Interviewer: A histidine stands out at this site, offering the binder both a ring to rest against and hydrogen bonds. It belongs to our target, a DUF6973 domain-containing protein from Flavobacteriaceae.

The target sequence is: MKIWSRLKKLSIKQLLNLGVVFIQRPLLIRPTLKATSKTMSISQKEFGSAQHKNGKPNAFRHALWNILLANVAYTKNEAAATDWAEQVTTLHEKLAPNAPLETVMDLHNNMVGRQFFSETLDLSEKELIQFLKEKSSNAKQITKVEDVERYPNELVYI

The starting 74-residue minibinder is: DEELKEEMEKVKKEVAKALIALLKFSEGDPDFDFDDDDDDDDEDDPDFQELYKIFKGDNPFFDDLIKKYLKKLR

Predicted structure:
Amino acid sequence: MKIWSRLKKLSIKQLLNLGVVFIQRPLLIRPTLKATSKTMSISQKEFGSAQHKNGKPNAFRHALWNILLANVAYTKNEAAATDWAEQVTTLHEKLAPNAPLETVMDLHNNMVGRQFFSETLDLSEKELIQFLKEKSSNAKQITKVEDVERYPNELVYI
Amino acid sequence: DEELKEEMEKVKKEVAKALIALLKFSEGDPDFDFDDDDDDDDEDDPDFQELYKIFKGDNPFFDDLIKKYLKKLR
């Protein structure tokens, strides 16, 4: 129901252009789906429905997603891996536009999550979850778009 | 060729599934579960069918890009 209402806001040309992100790396499509599903599953297990609000659990979900997406593309080059995560999560924000403050929060947490990638490379899944729970528990509250500039290396919430 | 045509259709289905998954990430569908070997259930989704129709349609630019990137895998 809600998916169709979002799809109706996009032209056929816009949808085709968004699909181009995936056809550039066809071998990453299925692993990206798995990483996205795993992010939702872990976040549901840890936080339930709170993950879908604008609080600290949403910051956890976005950071985890970016790390798992970067892992999908990682071979030897961390920058190439985080570039894939950025492409996918930026595409997601275009597909599901939100209010400006929510969009800025999500893009910010995506970027901060990618910053954590190098220090999380050798962590087990349990260690990664605990690392991100600590980061999200320390997330900083924002009330306006400009506030993210105050917290360049920290997760944020509304 | 028939083999390339089949590969292109697979890519179009996978792209449609990917875009649906990104939208479901926003909506918080906890029942969403993508399995490698369970393609048929996803294809019954009406939202997938609507999006797949768009990618399946006659779009030479989109098709040429898919061909380009499939050839890079060789």
């Amino acid at each position: 129901m809600k998916i169709w209402s979002r799809l109706k806001k996009l032209s056929i040309k816009q949808l085709l252009n968004l699909g181009v992100v995936f056809i550039q790396r066809p071998l990453l499509i299925r692993p990206t789906l798995k990483a996205t599903s795993k992010t939702m599953s872990i976040s549901q297990k840890e936080f339930g429905s709170a993950q879908h609000k604008n609080g600290k659990p949403n910051a956890f979900r976005h950071a985890l997603w970016n790390i798992l997406l970067a892992n999908v593309a990682y071979t030897k080059n961390e920058a190439a891996a985080t570039d894939w995560a950025e492409q996918v999560t930026t595409l997601h924000e275009k597909l599901a536009p939100n209010a400006p403050l929510e969009t800025v929060m999500d893009l910010h947490n995506n970027m901060v999550g990618r910053q954590f990638f190098s220090e999380t490379l050798d962590l087990s899944e349990k260690e990664l979850i605990q690392f991100l729970k600590e980061k999200s528990s320390n997330a900083k509250q924002i009330t306006k778009v400009e506030d993210v500039e105050r917290y360049p290396n920290e997760l944020v919430y509304i | 060729d028939e083999e390339l045509k089949e590969e292109m259709e697979k890519v179009k289905k996978e792209v449609a599934k990917a875009l649906i998954a990104l939208l479901k990430f926003s909506e918080g569908d906890p029942d969403f579960d993508f399995d490698d070997d369970d393609d048929d259930d996803d294809e019954d989704d009406p939202d997938f069918q609507e999006l797949y129709k768009i990618f399946k349609g006659d779009n030479p630019f989109f098709d040429d890009l898919i061909k380009k990137y499939l050839k890079k895998l060789r």

What evidence do we have?

Designer: Every structure and outcome here is a prediction, with no measured affinity behind it. Each variant makes substitutions in the current lead, the best binder so far.

Interviewer: Binder Ile54 touches target Ile12. Is Ile54 to Leu deleterious to binding?

Designer: Yes, it is predicted to be. Leucine still reaches that residue, but a binder salt bridge to target Arg30 disappears elsewhere. Side-chain branching may matter here.

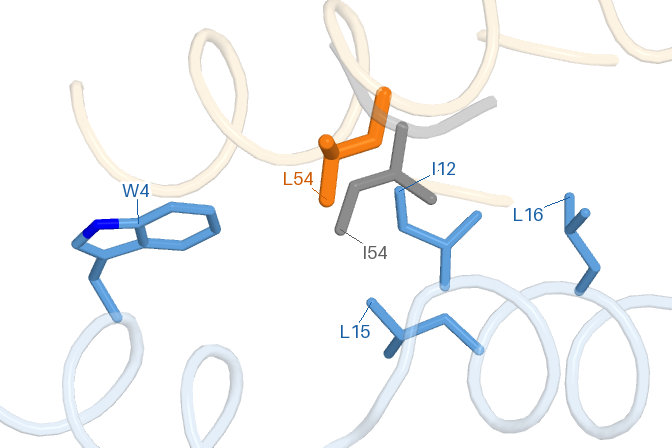
Ile54 to Leu, with the old side chain gray, the new one orange, and target Trp4, Ile12, Leu15 and Leu16 blue. Throughout, dashed lines are the polar contacts of just the one model drawn; some don't hold up in repeat predictions, and the text doesn't count them.

Interviewer: Binder Asp33, in a loop, grazes target Ser37. Is binding lower or higher after Asp33 to Ser with Ile54 to Val?

Designer: Higher, in the prediction, and this becomes the current lead. Serine remains peripheral, while valine trades target Ile12 for Trp4 and Leu15. It may fit better, though neither substitution is isolated.

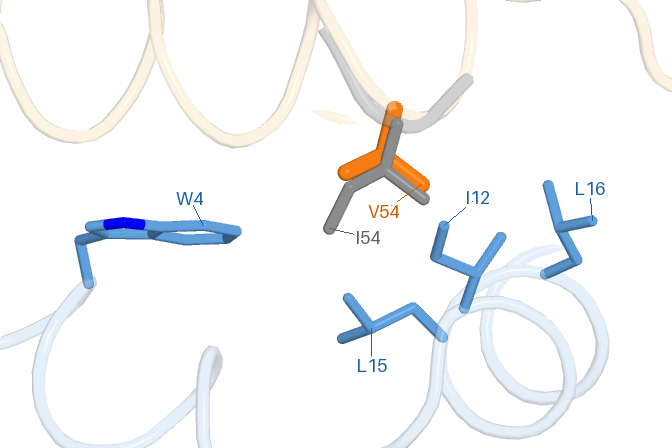
Ile54 to Val beside target Trp4, Ile12 and Leu15.

Interviewer: In the binder's second helix, Asp47 touches target Met1 and Ile3 and hydrogen-bonds to Trp4's backbone. Does Asp47 to Ala tighten or loosen binding?

Designer: Neither; modelled binding is similar, so the lead stays. Alanine barely reaches the target, but new hydrophobic contacts elsewhere may compensate.

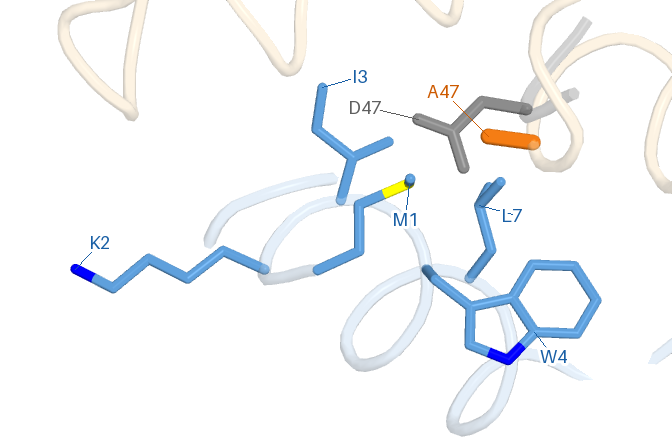
Asp47 to Ala beside target Met1, Ile3 and Trp4.

Interviewer: Binder Leu51 rests against target Trp4, Leu7 and Leu15. How does Leu51 to Trp alter recognition?

Designer: Predicted recognition worsens sharply. Tryptophan keeps those partners, but binder Leu22 loses its backbone hydrogen bond to that target histidine, His92. The bulky ring probably displaces the binder.

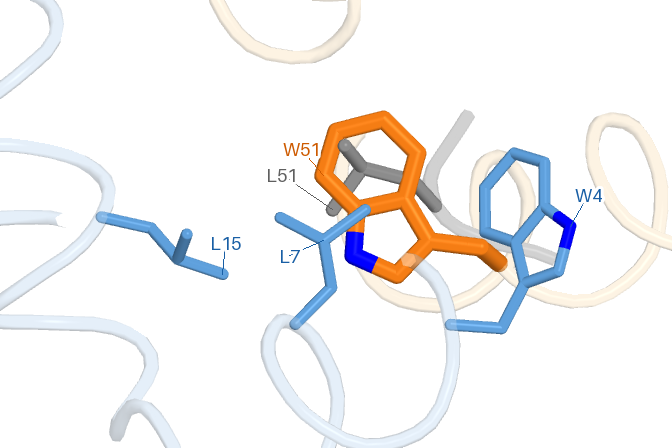
Leu51 to Trp near target Trp4, Leu7 and Leu15, with the old binder overlaid on the new pose.

Interviewer: Binder Phe25 sits among target Thr36, Thr39, Met40, Arg61, Trp65 and His92, while binder Gly28 brushes target His52. Does Phe25 to Trp with Gly28 to Ser bind more tightly than the current lead?

Designer: No, computed binding is weaker. Tryptophan hydrogen-bonds to target Thr36's backbone and serine to His52, but the bonds to Arg61 and His92 vanish. Either larger residue might disturb the fit.

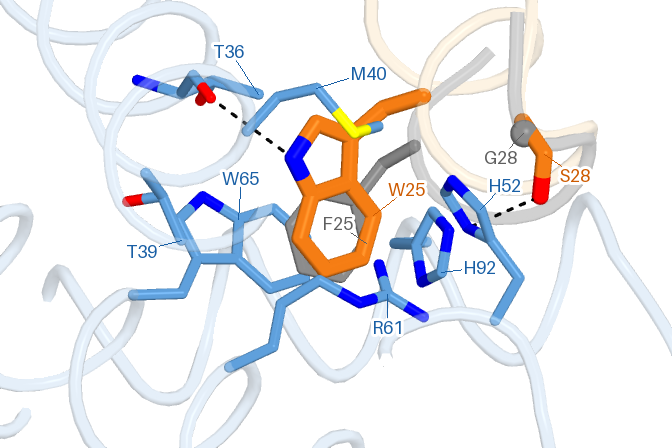
Phe25 to Trp and Gly28 to Ser among target Thr36, His52, Arg61 and His92.

Interviewer: Binder Val54 contacts target Trp4 and Leu15. Is Val54 to Tyr deleterious?

Designer: Yes, severely, by prediction. Tyrosine adds target Ile12, but binder Asp47 loses its hydrogen bond and the first helix loses some packing, suggesting too little room for a ring.

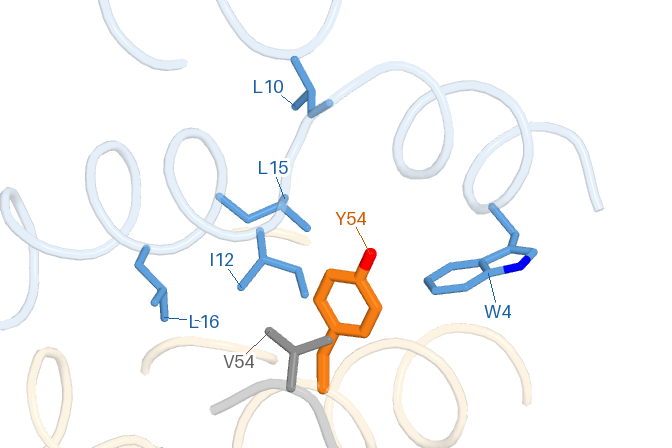
Val54 to Tyr beside target Trp4, Ile12 and Leu15.

Interviewer: Is binding lower or higher after Asp47 to Phe, replacing the side chain bonded to target Trp4's backbone?

Designer: Essentially the same in the model, so aspartate stays. Phenylalanine lies against target Ile3, Trp4 and Leu7, perhaps exchanging a polar bond for comparable hydrophobic contact.

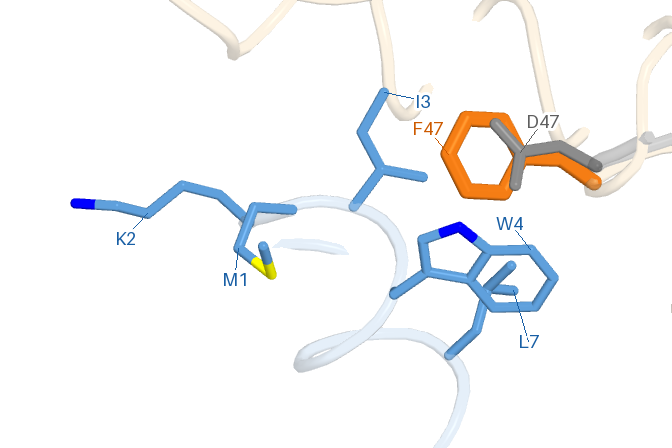
Asp47 to Phe beside target Ile3, Trp4 and Leu7.

Interviewer: Binder Pro46 touches target Met1. Does the Pro46 to Leu variant bind more tightly or more loosely?

Designer: It is expected to bind about as well, and is not kept. Leucine meets the same terminal methionine, which probably demands little of its neighbour's shape.

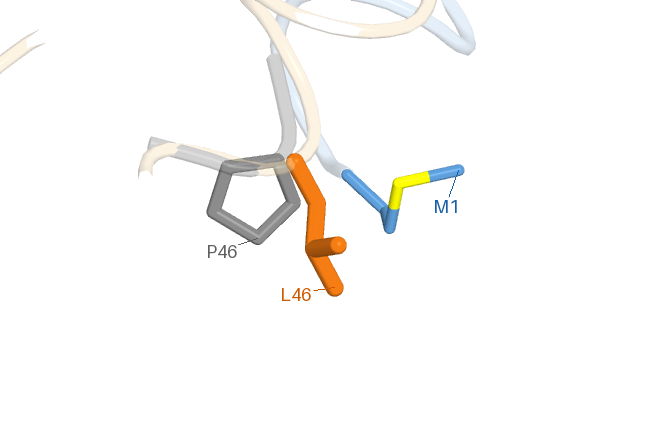
Pro46 to Leu beside target Met1.

Interviewer: On the binder's third helix, Leu65 touches target Val20 and Ile23, and Tyr69 covers target Ile23, Gln24 and Pro26. How does Leu65 to Met with Tyr69 to Thr alter recognition?

Designer: Predicted recognition is unchanged, as is the lead. Methionine keeps leucine's partners. Threonine retains target Pro26 and hydrogen-bonds to Ile23's backbone, possibly offsetting the missing ring.

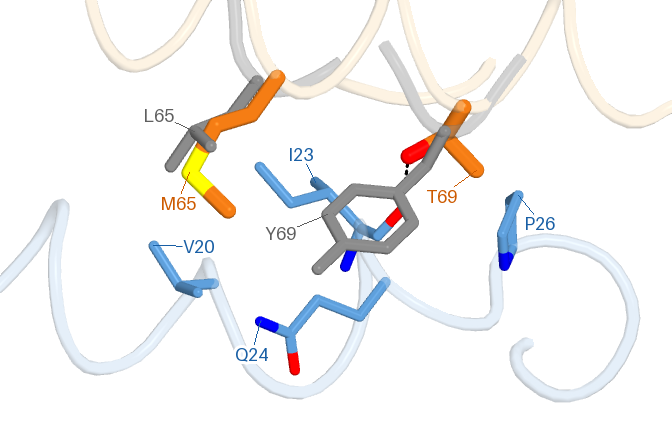
Leu65 to Met and Tyr69 to Thr near target Val20, Ile23 and Pro26.

Interviewer: Binder Ala21 skims target Leu33, Thr36 and Met40; binder Glu50 touches target Met1 and Trp4; binder Asp58 has no steady partner. Do Ala21 to Gly, Glu50 to Ala and Asp58 to Asn together tighten binding?

Designer: No, modelled binding weakens. The new alanine keeps only target Trp4, and the other substitutions add no contacts of their own. Lost packing or glycine loosening the first helix could be responsible.

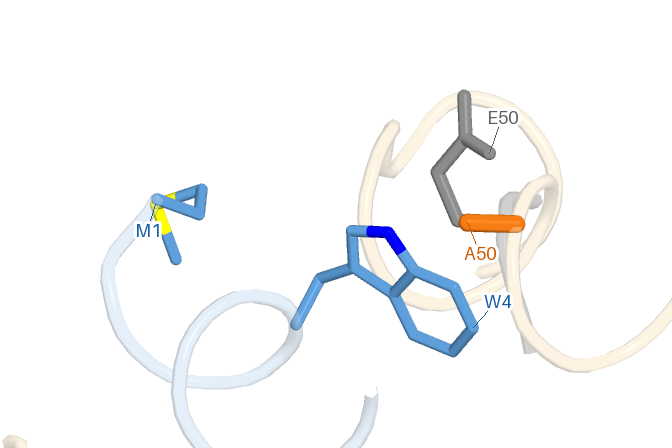
Glu50 to Ala beside target Met1 and Trp4.

Interviewer: Binder Val15, Glu27 and Asn59 meet target Gly19, Arg6 and Leu16, respectively. Is combining Val15 to Leu, Glu27 to Asp and Asn59 to Gly deleterious?

Designer: Yes, in the prediction. Leucine adds target Phe22 and Ile23, and aspartate preserves the salt bridge, but glycine lets go of Leu16. That and losses elsewhere may outweigh the gains.

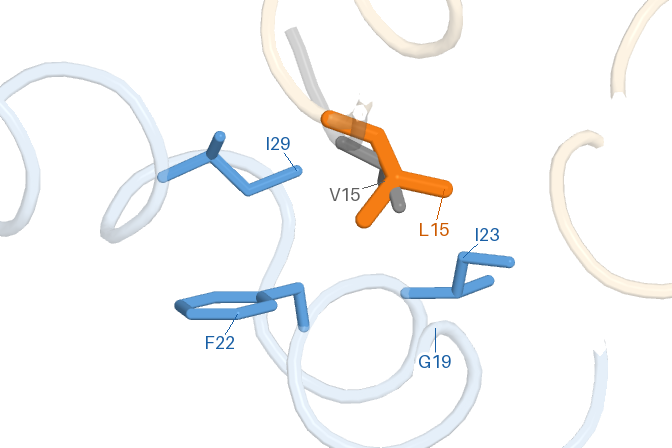
Val15 to Leu near target Gly19, Phe22 and Ile23.

Interviewer: Binder Leu22 nestles among target Phe22, Trp65, Leu91, His92 and Leu95, and binder Asp39 pairs with target Arg30. Is binding lower or higher after Leu22 to Val, Asp39 to Trp and, beside target Trp4 and Leu15, Val54 to Gln?

Designer: Far lower, as computed. Valine retains only target Phe22 and His92, without the hydrogen bond. Tryptophan swaps a salt bridge for packing against target Arg30 and Leu33, and glutamine puts a polar group among hydrophobic residues. Each could hurt.

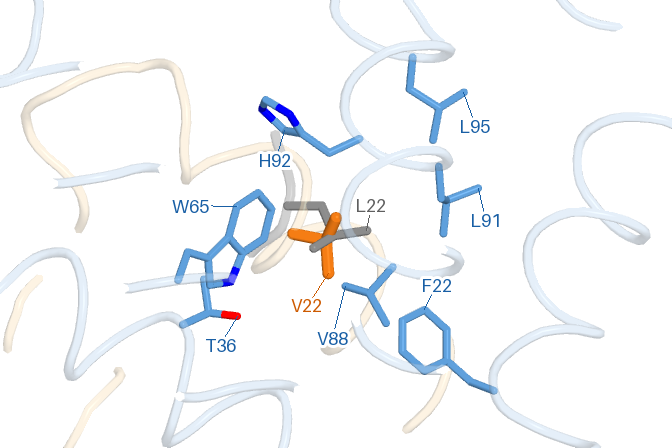
Leu22 to Val among target Phe22, Trp65, Leu91 and His92.

Interviewer: Binder Leu23 touches target Ile3, Leu7, Leu95 and Ala96; binder Leu73 touches target Pro26 and Leu27. Do Leu23 to Met, Leu73 to Val and, at the target's N-terminus, Asp47 to Tyr tighten or loosen binding?

Designer: They are predicted to loosen it. Methionine loses target Ala96, valine loses Pro26, and tyrosine covers Ile3, Trp4 and Leu7. Since position 47 tolerates phenylalanine, the leucine replacements seem likelier causes.

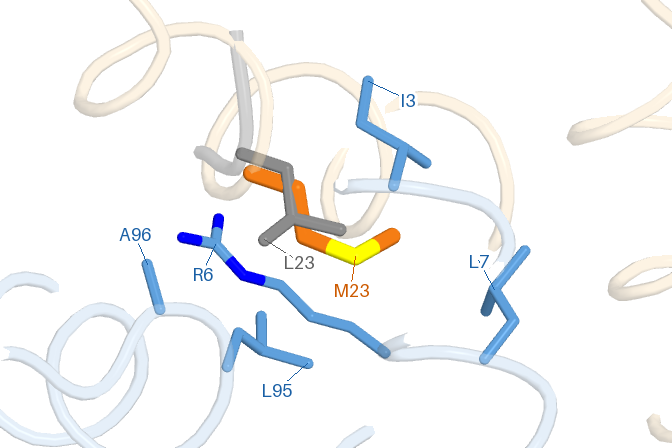
Leu23 to Met near target Ile3, Leu7, Leu95 and Ala96.

Interviewer: The binder's loop residue Phe32 leans on target Ser37 and Met40. How does Phe32 to Trp alter recognition?

Designer: Modelled recognition improves, making this the current lead. Tryptophan keeps both partners and reaches target Thr36, so the broader ring probably covers this helix better.

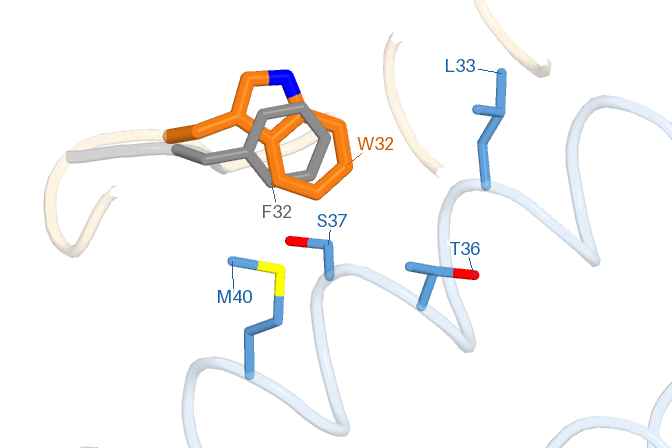
Phe32 to Trp beside target Thr36, Ser37 and Met40.

Interviewer: Binder Ala18 faces target Phe22 and Leu33. Does the Ala18 to Asp variant bind more tightly?

Designer: No, predicted binding is far weaker. The pose is too uncertain to read contacts from, but burying a charge against hydrophobic residues is probably costly.

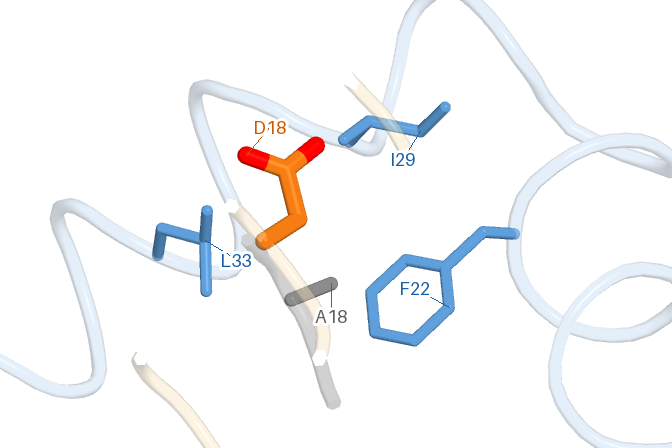
Ala18 to Asp near target Phe22, Ile29 and Leu33.

Interviewer: Binder Glu14 forms a salt bridge with target Arg30; binder Leu19 touches target Leu18 and Phe22; binder Phe34 covers target Arg30, Leu33 and Lys34. Is combining Glu14 to Lys, Leu19 to Phe and Phe34 to Tyr deleterious?

Designer: No, it is predicted to be advantageous, and all three join the lead. Phenylalanine adds target Leu15, Gly19, Leu91 and Leu95. Lysine touches target Ile29 and Arg30 without the bridge, while tyrosine leaves Arg30. Fuller hydrophobic packing may explain the gain, but no substitution earns sole credit.

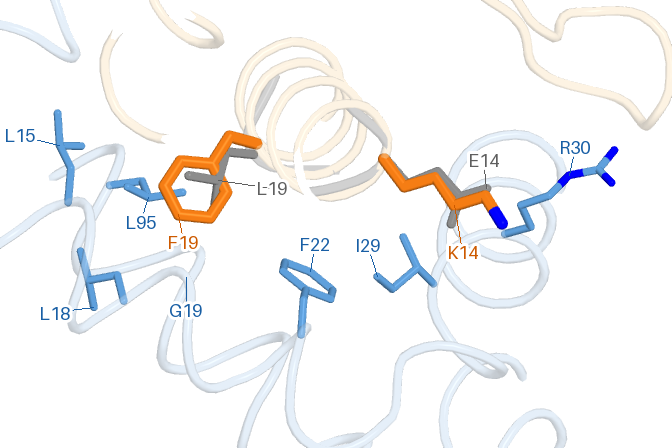
Leu19 to Phe and Glu14 to Lys near target Leu15, Phe22, Arg30 and Leu95.

Interviewer: Binder Gly28 and Asp47 hydrogen-bond to target His52 and the N-terminal backbone, respectively; binder Val54 touches target Trp4, Leu15 and Leu16. Is binding lower or higher after Gly28 to Leu, Asp47 to Met and Val54 to Met?

Designer: Much lower, by prediction. Leucine meets target Gln51, His52 and Arg61, and binder Met47 covers the target's N-terminus, but those hydrogen bonds go. Binder Met54 scarcely engages, again suggesting that long side chains fit poorly there, though the effects are entangled.

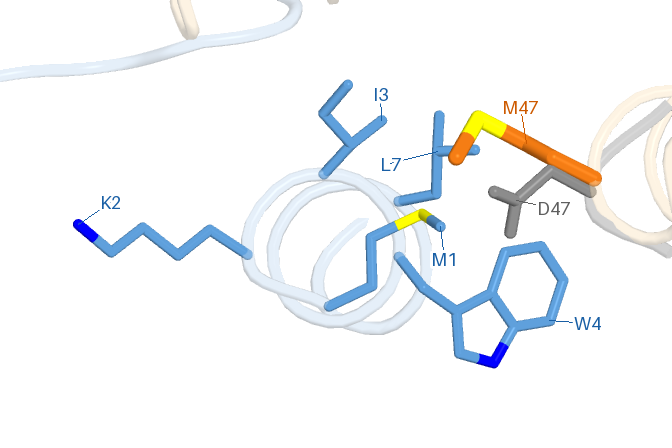
Asp47 to Met beside target Met1, Ile3 and Trp4.

Interviewer: Binder Ala21 grazes target Leu33 and Thr36, and binder Asp47 holds the same backbone. Does Ala21 to Gly with Asp47 to Ala bind more tightly?

Designer: No, computed binding is weaker. Glycine remains peripheral, and the new alanine touches target Ile3 and Trp4 without hydrogen bonds. Asp47 to Ala is neutral in an earlier lead, so I suspect glycine destabilises the helix.

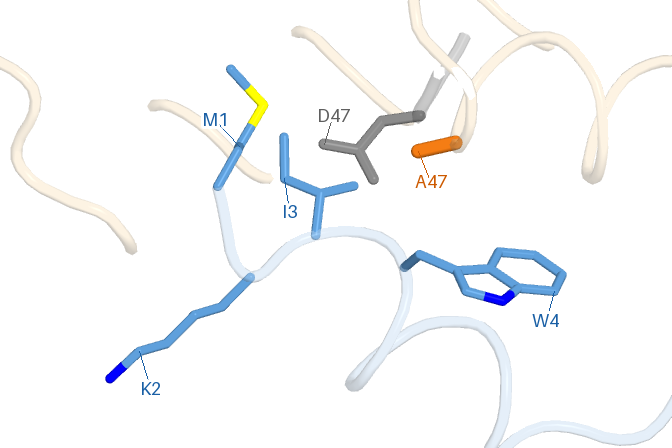
Asp47 to Ala near target Met1, Lys2, Ile3 and Trp4.

Interviewer: Which design is best overall?

Designer: The one carrying Glu14 to Lys, Leu19 to Phe, Phe32 to Trp, Asp33 to Ser, Phe34 to Tyr and Ile54 to Val. It is predicted to bind far better than the start, with a confidently modelled interface.

Its sequence is: DEELKEEMEKVKKKVAKAFIALLKFSEGDPDWSYDDDDDDDDEDDPDFQELYKVFKGDNPFFDDLIKKYLKKLR

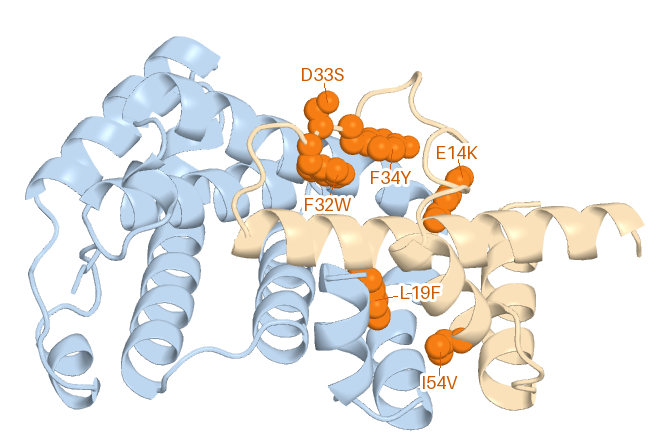
The final complex, with the target pale blue, the binder pale orange and side chains differing from the start as orange spheres.

Interviewer: What does this target want from a binder?

Designer: The predictions favor a hydrophobic first helix, with binder Ala18, Phe19, Leu22, Leu23 and Phe25 covering the surface around target Phe22, Trp65, His92 and Leu95. They favor a broad aromatic at binder position 32, leucine at 51 and a compact, beta-branched residue at 54. Positions 46 and 47 are more permissive, as are 65 and 69 when changed together.

They disfavor negative charge at 18 and large rings at 51 or 54. Less certainly, because the evidence comes from combined substitutions, they argue against glycine at 21, a shorter side chain at 22 and replacing the glycine at 28.